# An antibody Fv against a carrier domain-containing protein from Alteromonadaceae

The starting design is an antibody Fv that sits across a largely hydrophobic helical face of its target, a carrier domain-containing protein from Alteromonadaceae. The structures and binding outcomes here are all computational predictions, with nothing measured.

Target sequence: MEYNQQLKNVLSEILNIDTSNFMHSTKLLGELSELDSMSIVLLLIEIEKRFSLEIDIADLEAKHFETFGNLASFIKNPLTV

Starting design: VH: QVQLQESGPGLVAPSQSLSITCTVSGFSLTTSFVNWVRQPPGKGLEWLGMITSGGSTLYNSALKSRLSISKDNSKSQVFLKMNSLHTDDTARYYCARYDGNKIDYWGQGTTVTVSS VL: DIVLTQSPASLSASVGETVTITCRASGNTMDFIAWYQQKQGKSPQLLVYYANKLADGVPSRFSGSGSGTQYSLKINSLQPDDFGSYYCQHQLFTSTFGGGTKLEIK

Modelled complex:
């Protein structure tokens, strides 16, 4: 709840969309037109800030952005932890 | 129509600081990012950093300790500062708009020569 | 940081030929790869973004392809105006450019 709800809030704020109905299976990259390279930069900056993470770009893969569930799992268990 | 224009000092001595202003028109600094890129004479392009629409900054890791990017949204200006100049910092310096998935508009660039 | 290795460093070709320039990344780019043309003394101009999207006003004889860590720019039916340097670029958190390819027309 805490991580998933925070992530929904960040996505909603950065992308200016309603994320209240996002589920683990909700598709993101390639399906959500608001998610482009510019918005990914803004999103990752906000994720680092709100979740107190340091994201190594070498650990990022397209699969992390395929679904809301994948992104949520990445935030909970970043490879750099 | 989107335009960016760099204005810099031309000639600067080693160990001094470089300040370049990028003045933009035809778009808002609150909705687009601006990148800084340089090109030494006869060499390739080197990304220096960028400032986001929200004012966050990201820098080339090799240069981060010497770089500072800032902006004034109301004046439509982006600023690049580089400290502790060497002769290797001689280059043409560009600002460019980053919007969506692309860097689509570039300034004409301004040449900075670092020489004693 | 992602390193982009661009090849070849220089290339000579005749008008009407098809040429391909490659860009290899040291890690997954998520297809955030762009290609630029730079004519001598001019600013870079965007040709392709997001690996395969053609920028506005760019002739369709230019095309980008690739995924993961391997990307290519293809120029069909080379014209005299295509002379210059070509750069690939990856942009996500930070950015890097390839070392460039100088294209000379015979």
């Amino acid at each position: 709840m805490e991580y998933n709800q925070q992530l929904k809030n960040v996505l909603s704020e950065i992308l200016n969309i309603d994320t209240s109905n996002f589920m683990h299976s909700t598709k993101l990259l390639g399906e959500l037109s608001e998610l482009d390279s510019m918005s990914i930069v803004l999103l990752l900056i906000e994720i680092e800030k709100r979740f107190s993470l340091e994201i190594d770009i070498a650990d990022l893969e397209a699969k992390h952005f395929e679904t809301f569930g994948n992104l949520a799992s990445f935030i909970k268990n970043p490879l750099t932890v | 129509q989107v335009q960016l224009q760099e204005s810099g000092p031309g000639l600067v001595a080693p160990s001094q600081s470089l300040s370049i202003t990028c003045t933009v028109s035809g778009f808002s600094l609150t909705t687009s990012f601006v990148n800084w890129v340089r090109q030494p004479p006869g060499k390739g392009l080197e990304w220096l950093g960028m400032i986001t629409s929200g004012g966050s900054t990201l820098y080339n890791s090799a240069l981060k300790s010497r770089l500072s990017i800032s902006k004034d949204n109301s004046k439509s200006q982006v600023f690049l500062k580089m400290n502790s100049l060497h002769t290797d910092d001689t280059a043409r310096y560009y600002c460019a708009r980053y919007d969506g998935n692309k860097i689509d508009y570039w300034g004409q660039g301004t040449t900075v020569t670092v020489s004693s | 940081d992602i390193v982009l290795t661009q090849s070849p460093a220089s290339l000579s070709a005749s008008v009407g030929e098809t040429v391909t320039i490659t860009c290899r990344a040291s890690g997954n780019t998520m297809d955030f790869i762009a290609w630029y043309q730079q004519k001598q003394g001019k600013s870079p101009q965007l040709l392709v973004y997001y690996a395969n999207k053609l920028a506005d006003g760019v002739p369709s004889r230019f095309s980008g392809s690739g995924s993961g860590t391997q990307y290519s720019l293809k120029i069909n039916s080379l014209q005299p105006d295509d002379f210059g340097s070509y750069y690939c670029q990856h942009q996500l958190f930070t950015s890097t450019f390839g070392g460039g390819t100088k294209l000379e027309i015979k």

Binder residues carry H: or L: for the heavy or light chain and are numbered sequentially along each chain. Target residues have no prefix.

H:F33 lies against M38, V41 and L42, with H:M50 also on V41. In CDR-H3, H:Y98, H:G100 and H:N101 hydrogen-bond to S37. L:F32 covers D36, S37 and I40, while L:L92 and L:F93 between them meet I40, L44, I45 and I57. L:M30 reaches E61, A62 and F65. This design is the first lead, and each mutant is built on the current lead.

## CDR-H3 and the edges of the site

Assuming the binder acquires H:N101D and L:M30L, the complex is predicted to be about as stable as before, so the lead is unchanged. H:D101 gains a second hydrogen bond to S37 but brings a negative charge near D36, effects that may cancel. L:L30 keeps the methionine's contacts and adds L60.

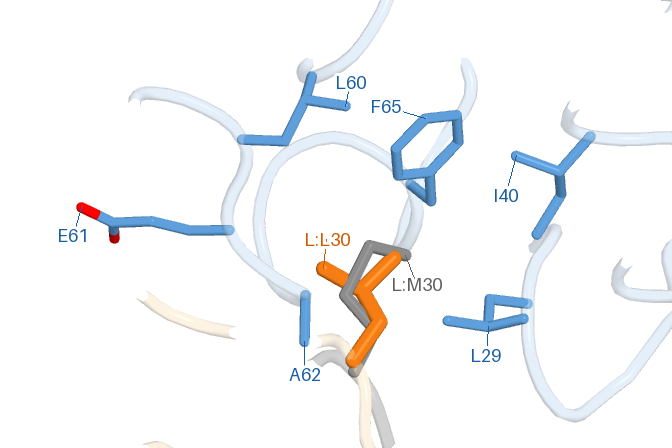
L:M30L beside L60, E61, A62 and F65, with the old side chain gray, the new one orange and target residues blue. Here and below, any dashes link polar atoms that lie close in one sampled model; only those that persist from model to model count as bonds in the text.

As far as predicted binding goes, H:S56D with H:N101D is beneficial, and this mutant becomes the current lead. The serine in CDR-H2 only grazes I45, whereas H:D56 rests on it and forms a salt bridge with K49. H:D101 again pairs an extra hydrogen bond with a nearby like charge. Since it also appears in the neutral first mutant, H:S56D is the likelier contributor, though it is never tested alone.

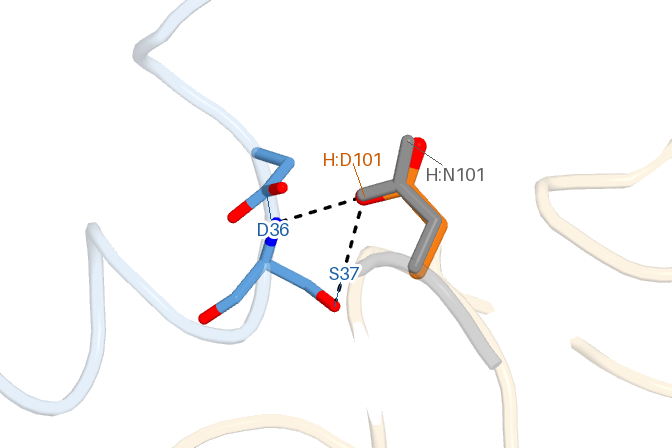
H:N101D next to D36 and S37.

## CDR-H1 and the periphery

The pair H:S32G and L:Y50G is expected to make the binder inferior to the current lead, and is dropped. H:32 skims M38 either way, and L:50 has no consistent contact. Yet L:F32 loses I40 and L:L92 loses I57, so perhaps the glycines remove support from neighboring loops.

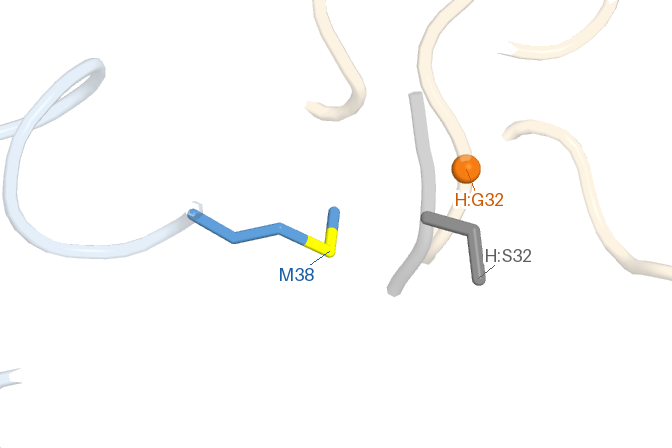
H:S32G near M38.

As a result of H:I103T and L:T94S, predicted affinity decreases, and neither is kept. Neither original residue reliably touches the target. L:S94 now reaches I57, but the pose shifts, taking L:M30 off E61 and F65 and L:F32 off I40. New contacts, including L:D1 with A58, apparently fail to compensate.

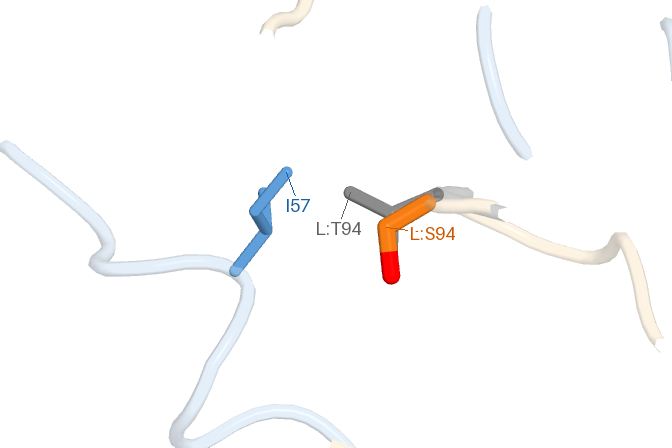
L:T94S beside I57, with the old binder overlaid on the new pose.

The H:S32N mutant looks like a worse binder than the current lead in the model, and is set aside. The faint contact with M38 disappears, as do both hydrogen bonds from H:D101 to S37. The effect seems indirect, with this peripheral serine perhaps helping to seat the loops.

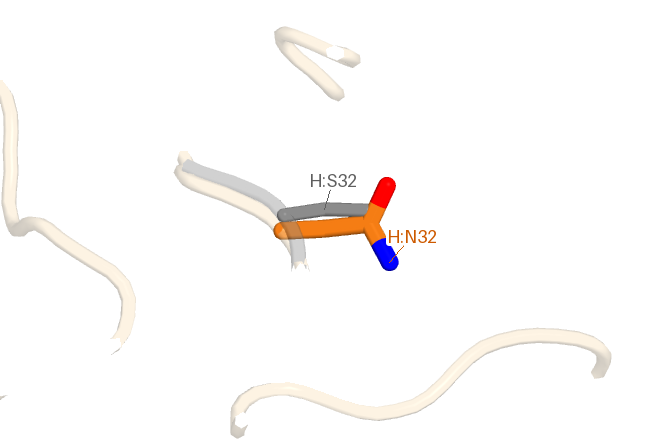
H:S32N, with the old binder overlaid on the new pose and no target residue close enough to draw.

With H:F33N, the complex is predicted to be far less stable, so the phenylalanine stays. Its ring spans M38, V41 and L42, while the asparagine mutant has no reliable pose at all. A small polar amide is probably a poor cover for three nonpolar side chains.

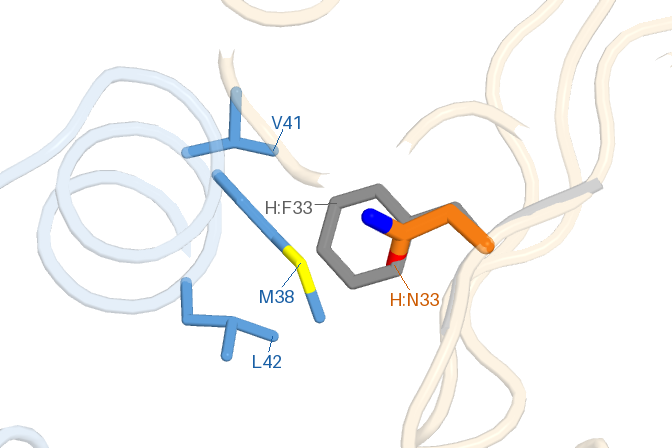
H:F33N against M38, V41 and L42, with the mutant overlaid on the earlier design's pose.

## CDR-H2 and CDR-L3

For computed binding, H:L58F is beneficial and is carried forward. The leucine only brushes V41, but the larger ring settles onto I45, and L:F93 trades I45 for V41. The H:D56 salt bridge to K49 is lost, which suggests that hydrophobic coverage here can outweigh that charge pair.

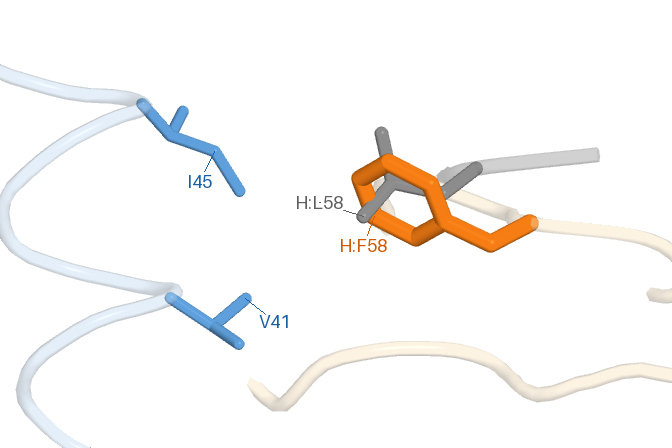
H:L58F beside V41 and I45.

Together, H:S53K and L:L92F are expected to make the binder far inferior to the current lead, and both are discarded. H:K53 presses on L42, which the serine hardly reaches. L:F92 keeps I40 and V41 and adds I57 and L60, but gives up S37, while L:F32 leaves D36. A charge beside a hydrophobic residue or an oversized ring could each be responsible.

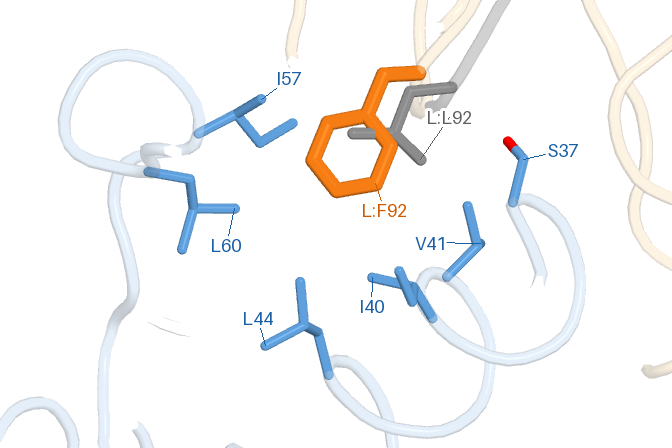
L:L92F among S37, I40, V41, L44, I57 and L60.

As a result of H:Y98Q and L:F93G, predicted affinity increases, giving a new lead. The contacts at both positions weaken: H:Q98 loses the tyrosine's hydrogen bond to S37 and its packing on M38, and L:G93 gives up the ring's hold on V41, L44 and I57. H:G100 also loses its backbone bond with M38. In exchange, H:F58 gains V41, L:M30 gains L60, and L:Q91 hydrogen-bonds to S37. Removing bulk may let these neighbors sit better, but the two substitutions cannot be credited separately.

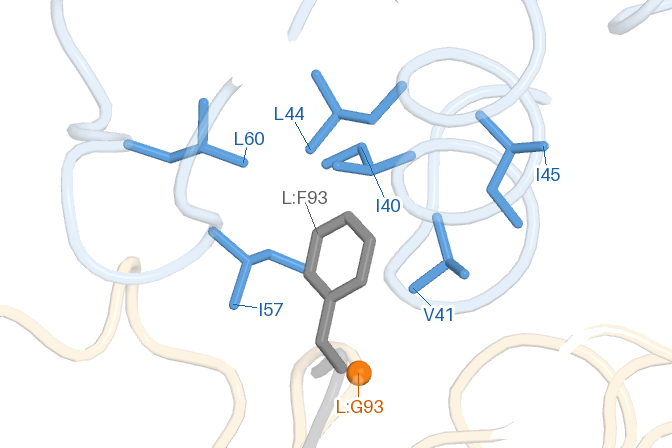
L:F93G facing I40, V41, L44, I45, I57 and L60.

The H:T52Y and H:S53V mutant is modelled as a much worse binder than the current lead, and goes no further. The tyrosine turns glancing contacts into packing on V41, L42 and I45, while H:V53 remains marginal at L42. Across the interface, L:N28 loses E61 and L:Q91 loses its bond to S37. Added bulk in CDR-H2 may disturb the light chain's fit.

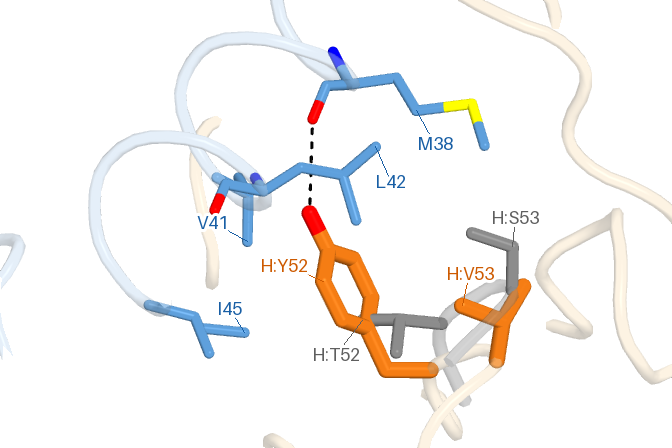
H:T52Y and H:S53V along M38, V41, L42 and I45.

Assuming the binder acquires H:F58Q and L:L92Y, the complex is expected to be much less stable, so the lead stands. The polar glutamine abandons V41 and I45 and only skims I57. L:Y92, like the earlier phenylalanine, gains L60 and loses S37. Both the missing ring at H:58 and the added ring at L:92 are plausible costs.

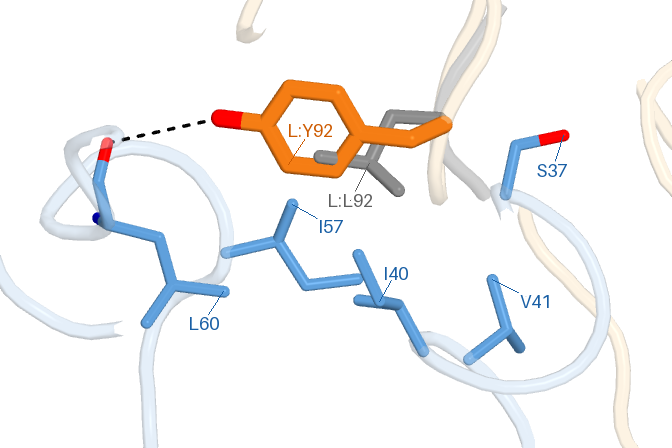
L:L92Y among S37, I40, V41, I57 and L60.

## The loops around S37 and M38

For predicted binding, H:T31S with H:G100T is roughly neutral and is not adopted. H:31 stays at the fringe of M38. H:T100 makes firmer contact with D36 than the glycine does, while H:D101 loses both its S37 hydrogen bonds and its unfavorable proximity to D36. These changes may offset one another.

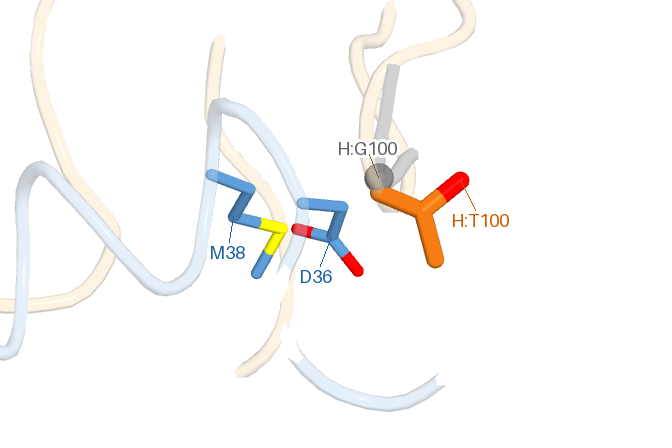
H:G100T near D36 and M38.

L:F32I and L:L92V presumably leave the binder inferior to the current lead in predicted binding, and are not retained. L:I32 touches L29 in place of D36, S37 and I40. L:V92 keeps I40 but swaps S37 and I57 for L60, E61 and A62, as L:M30 loses L60 and F65. The smaller, branched side chains seem to cover the S37 region less well.

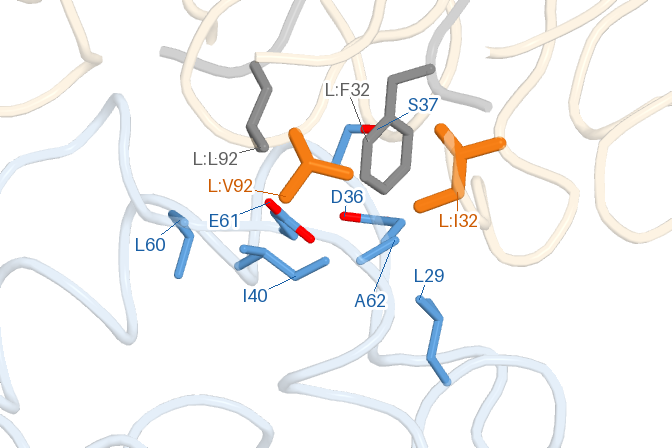
L:L92V and L:F32I with L29, D36, S37, I40, L60, E61 and A62.

With H:F33W and L:F32V, computed affinity falls sharply, and the lead is unchanged. Tryptophan meets the same M38, V41 and L42 as phenylalanine, but L:V32 retains only S37, losing D36 and I40. That points toward the missing light-chain ring, although a poor fit of the larger tryptophan cannot be excluded.

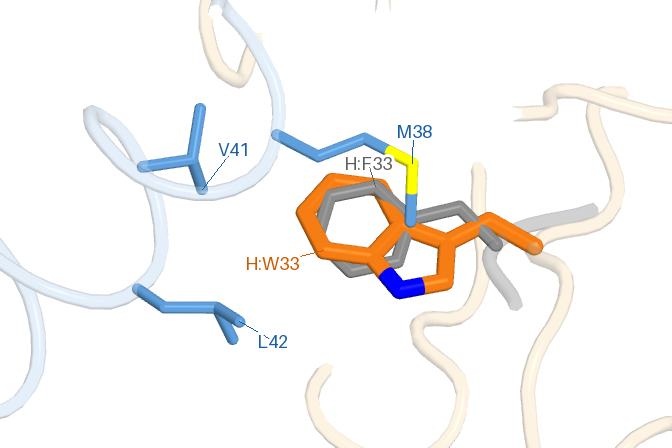
H:F33W against M38, V41 and L42.

The H:F33S and H:S53P mutant is predicted to bind worse than the current lead, and is dropped. H:S33 keeps just a trace of the M38 contact, and proline, like the serine it replaces, hardly reaches L42. H:T52 picks up L42, perhaps making up part of the ring's lost coverage.

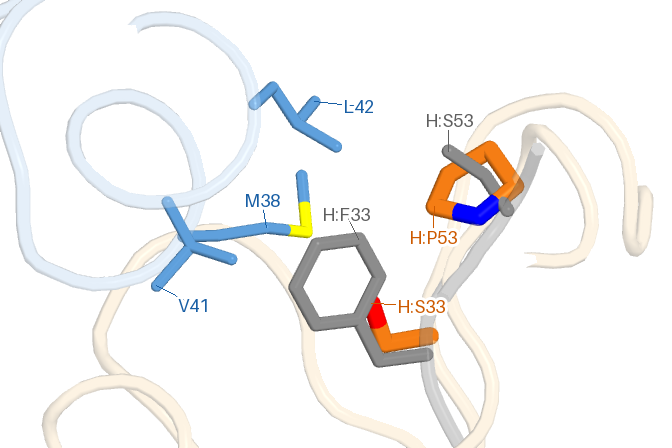
H:F33S and H:S53P near M38, V41 and L42.

Given H:G100P and L:Y50R, the modelled complex is less stable, so neither is carried forward. Proline firms up the glycine's light contacts with D36 and M38. Arginine skims L29, as the tyrosine does, plus L35 and D36, without forming a salt bridge. L:Q91 loses its bond to S37, but the contacts offer no clear explanation.

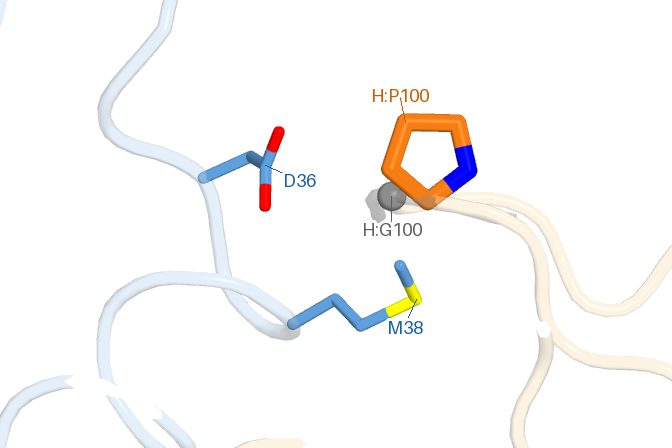
H:G100P beside D36 and M38.

As far as computed binding goes, H:S53T with H:D101N is about neutral, and the lead stays. Threonine adds only a faint touch on M38. Asparagine keeps both hydrogen bonds to S37 and removes the like charge near D36, so either residue appears acceptable at H:101. The L:Q91 bond is lost here too, suggesting that it is not decisive by itself.

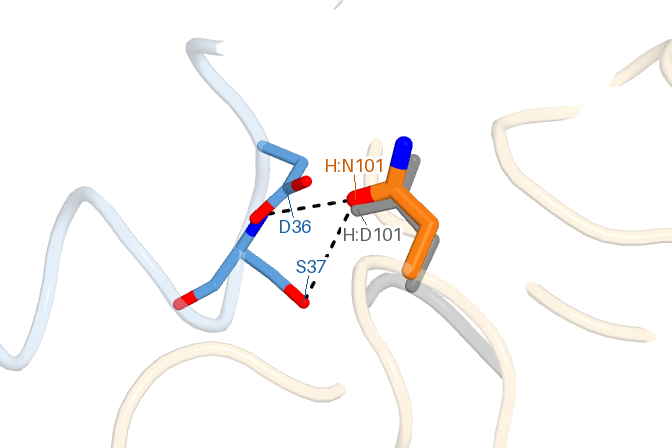
H:D101N next to D36 and S37.

H:F33M and L:L92T are expected to make the binder far inferior to the current lead, and are discarded. Methionine holds M38 but not V41 or L42, and threonine replaces the leucine's packing on S37, I40 and I57 with glancing contacts. Several heavy-chain residues gather on M38, while H:D56 and H:F58 leave I45. Both chains appear to lose hydrophobic coverage.

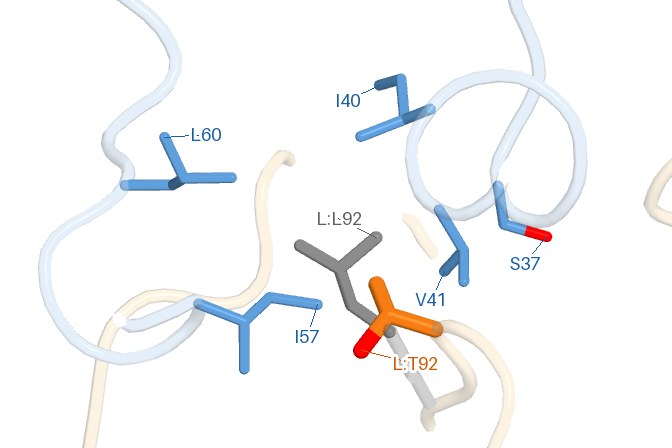
L:L92T facing S37, I40, V41, I57 and L60.

## What this target wants from a binder

The best design carries H:S56D, H:L58F, H:Y98Q, H:N101D and L:F93G. It is predicted to bind far better than the start, with a confidently modelled interface.

Final design: VH: QVQLQESGPGLVAPSQSLSITCTVSGFSLTTSFVNWVRQPPGKGLEWLGMITSGGDTFYNSALKSRLSISKDNSKSQVFLKMNSLHTDDTARYYCARQDGDKIDYWGQGTTVTVSS VL: DIVLTQSPASLSASVGETVTITCRASGNTMDFIAWYQQKQGKSPQLLVYYANKLADGVPSRFSGSGSGTQYSLKINSLQPDDFGSYYCQHQLGTSTFGGGTKLEIK

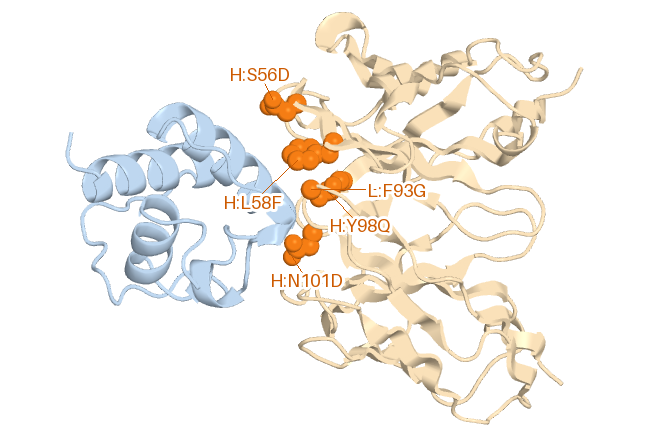
The final complex, with the target pale blue, the binder pale orange and side chains that differ from the start as orange spheres.

The predictions favor phenylalanine at H:33, over M38, V41 and L42, and at H:58, over V41 and I45. Both positions are supported by single substitutions. On the light chain, they favor keeping L:F32 over D36, S37 and I40, and the medium-sized L:L92 against S37, I40 and I57. Every replacement at those two positions fares worse, though always alongside another change. L:M30 covers L60, E61, A62 and F65, and leucine seems tolerated there.

S37 is the main polar contact and suits a short hydrogen-bonding side chain, aspartate or asparagine, at H:101. Aspartate at H:56 rests on I45, and the smaller H:Q98 and L:G93 are favored as a pair.

The predictions argue against small polar residues at H:33, extra bulk around H:52 and H:53, rings at L:92, and replacing the peripheral H:S32. More contacts at one position are no guarantee of better predicted binding, because the rest of the interface has to stay seated.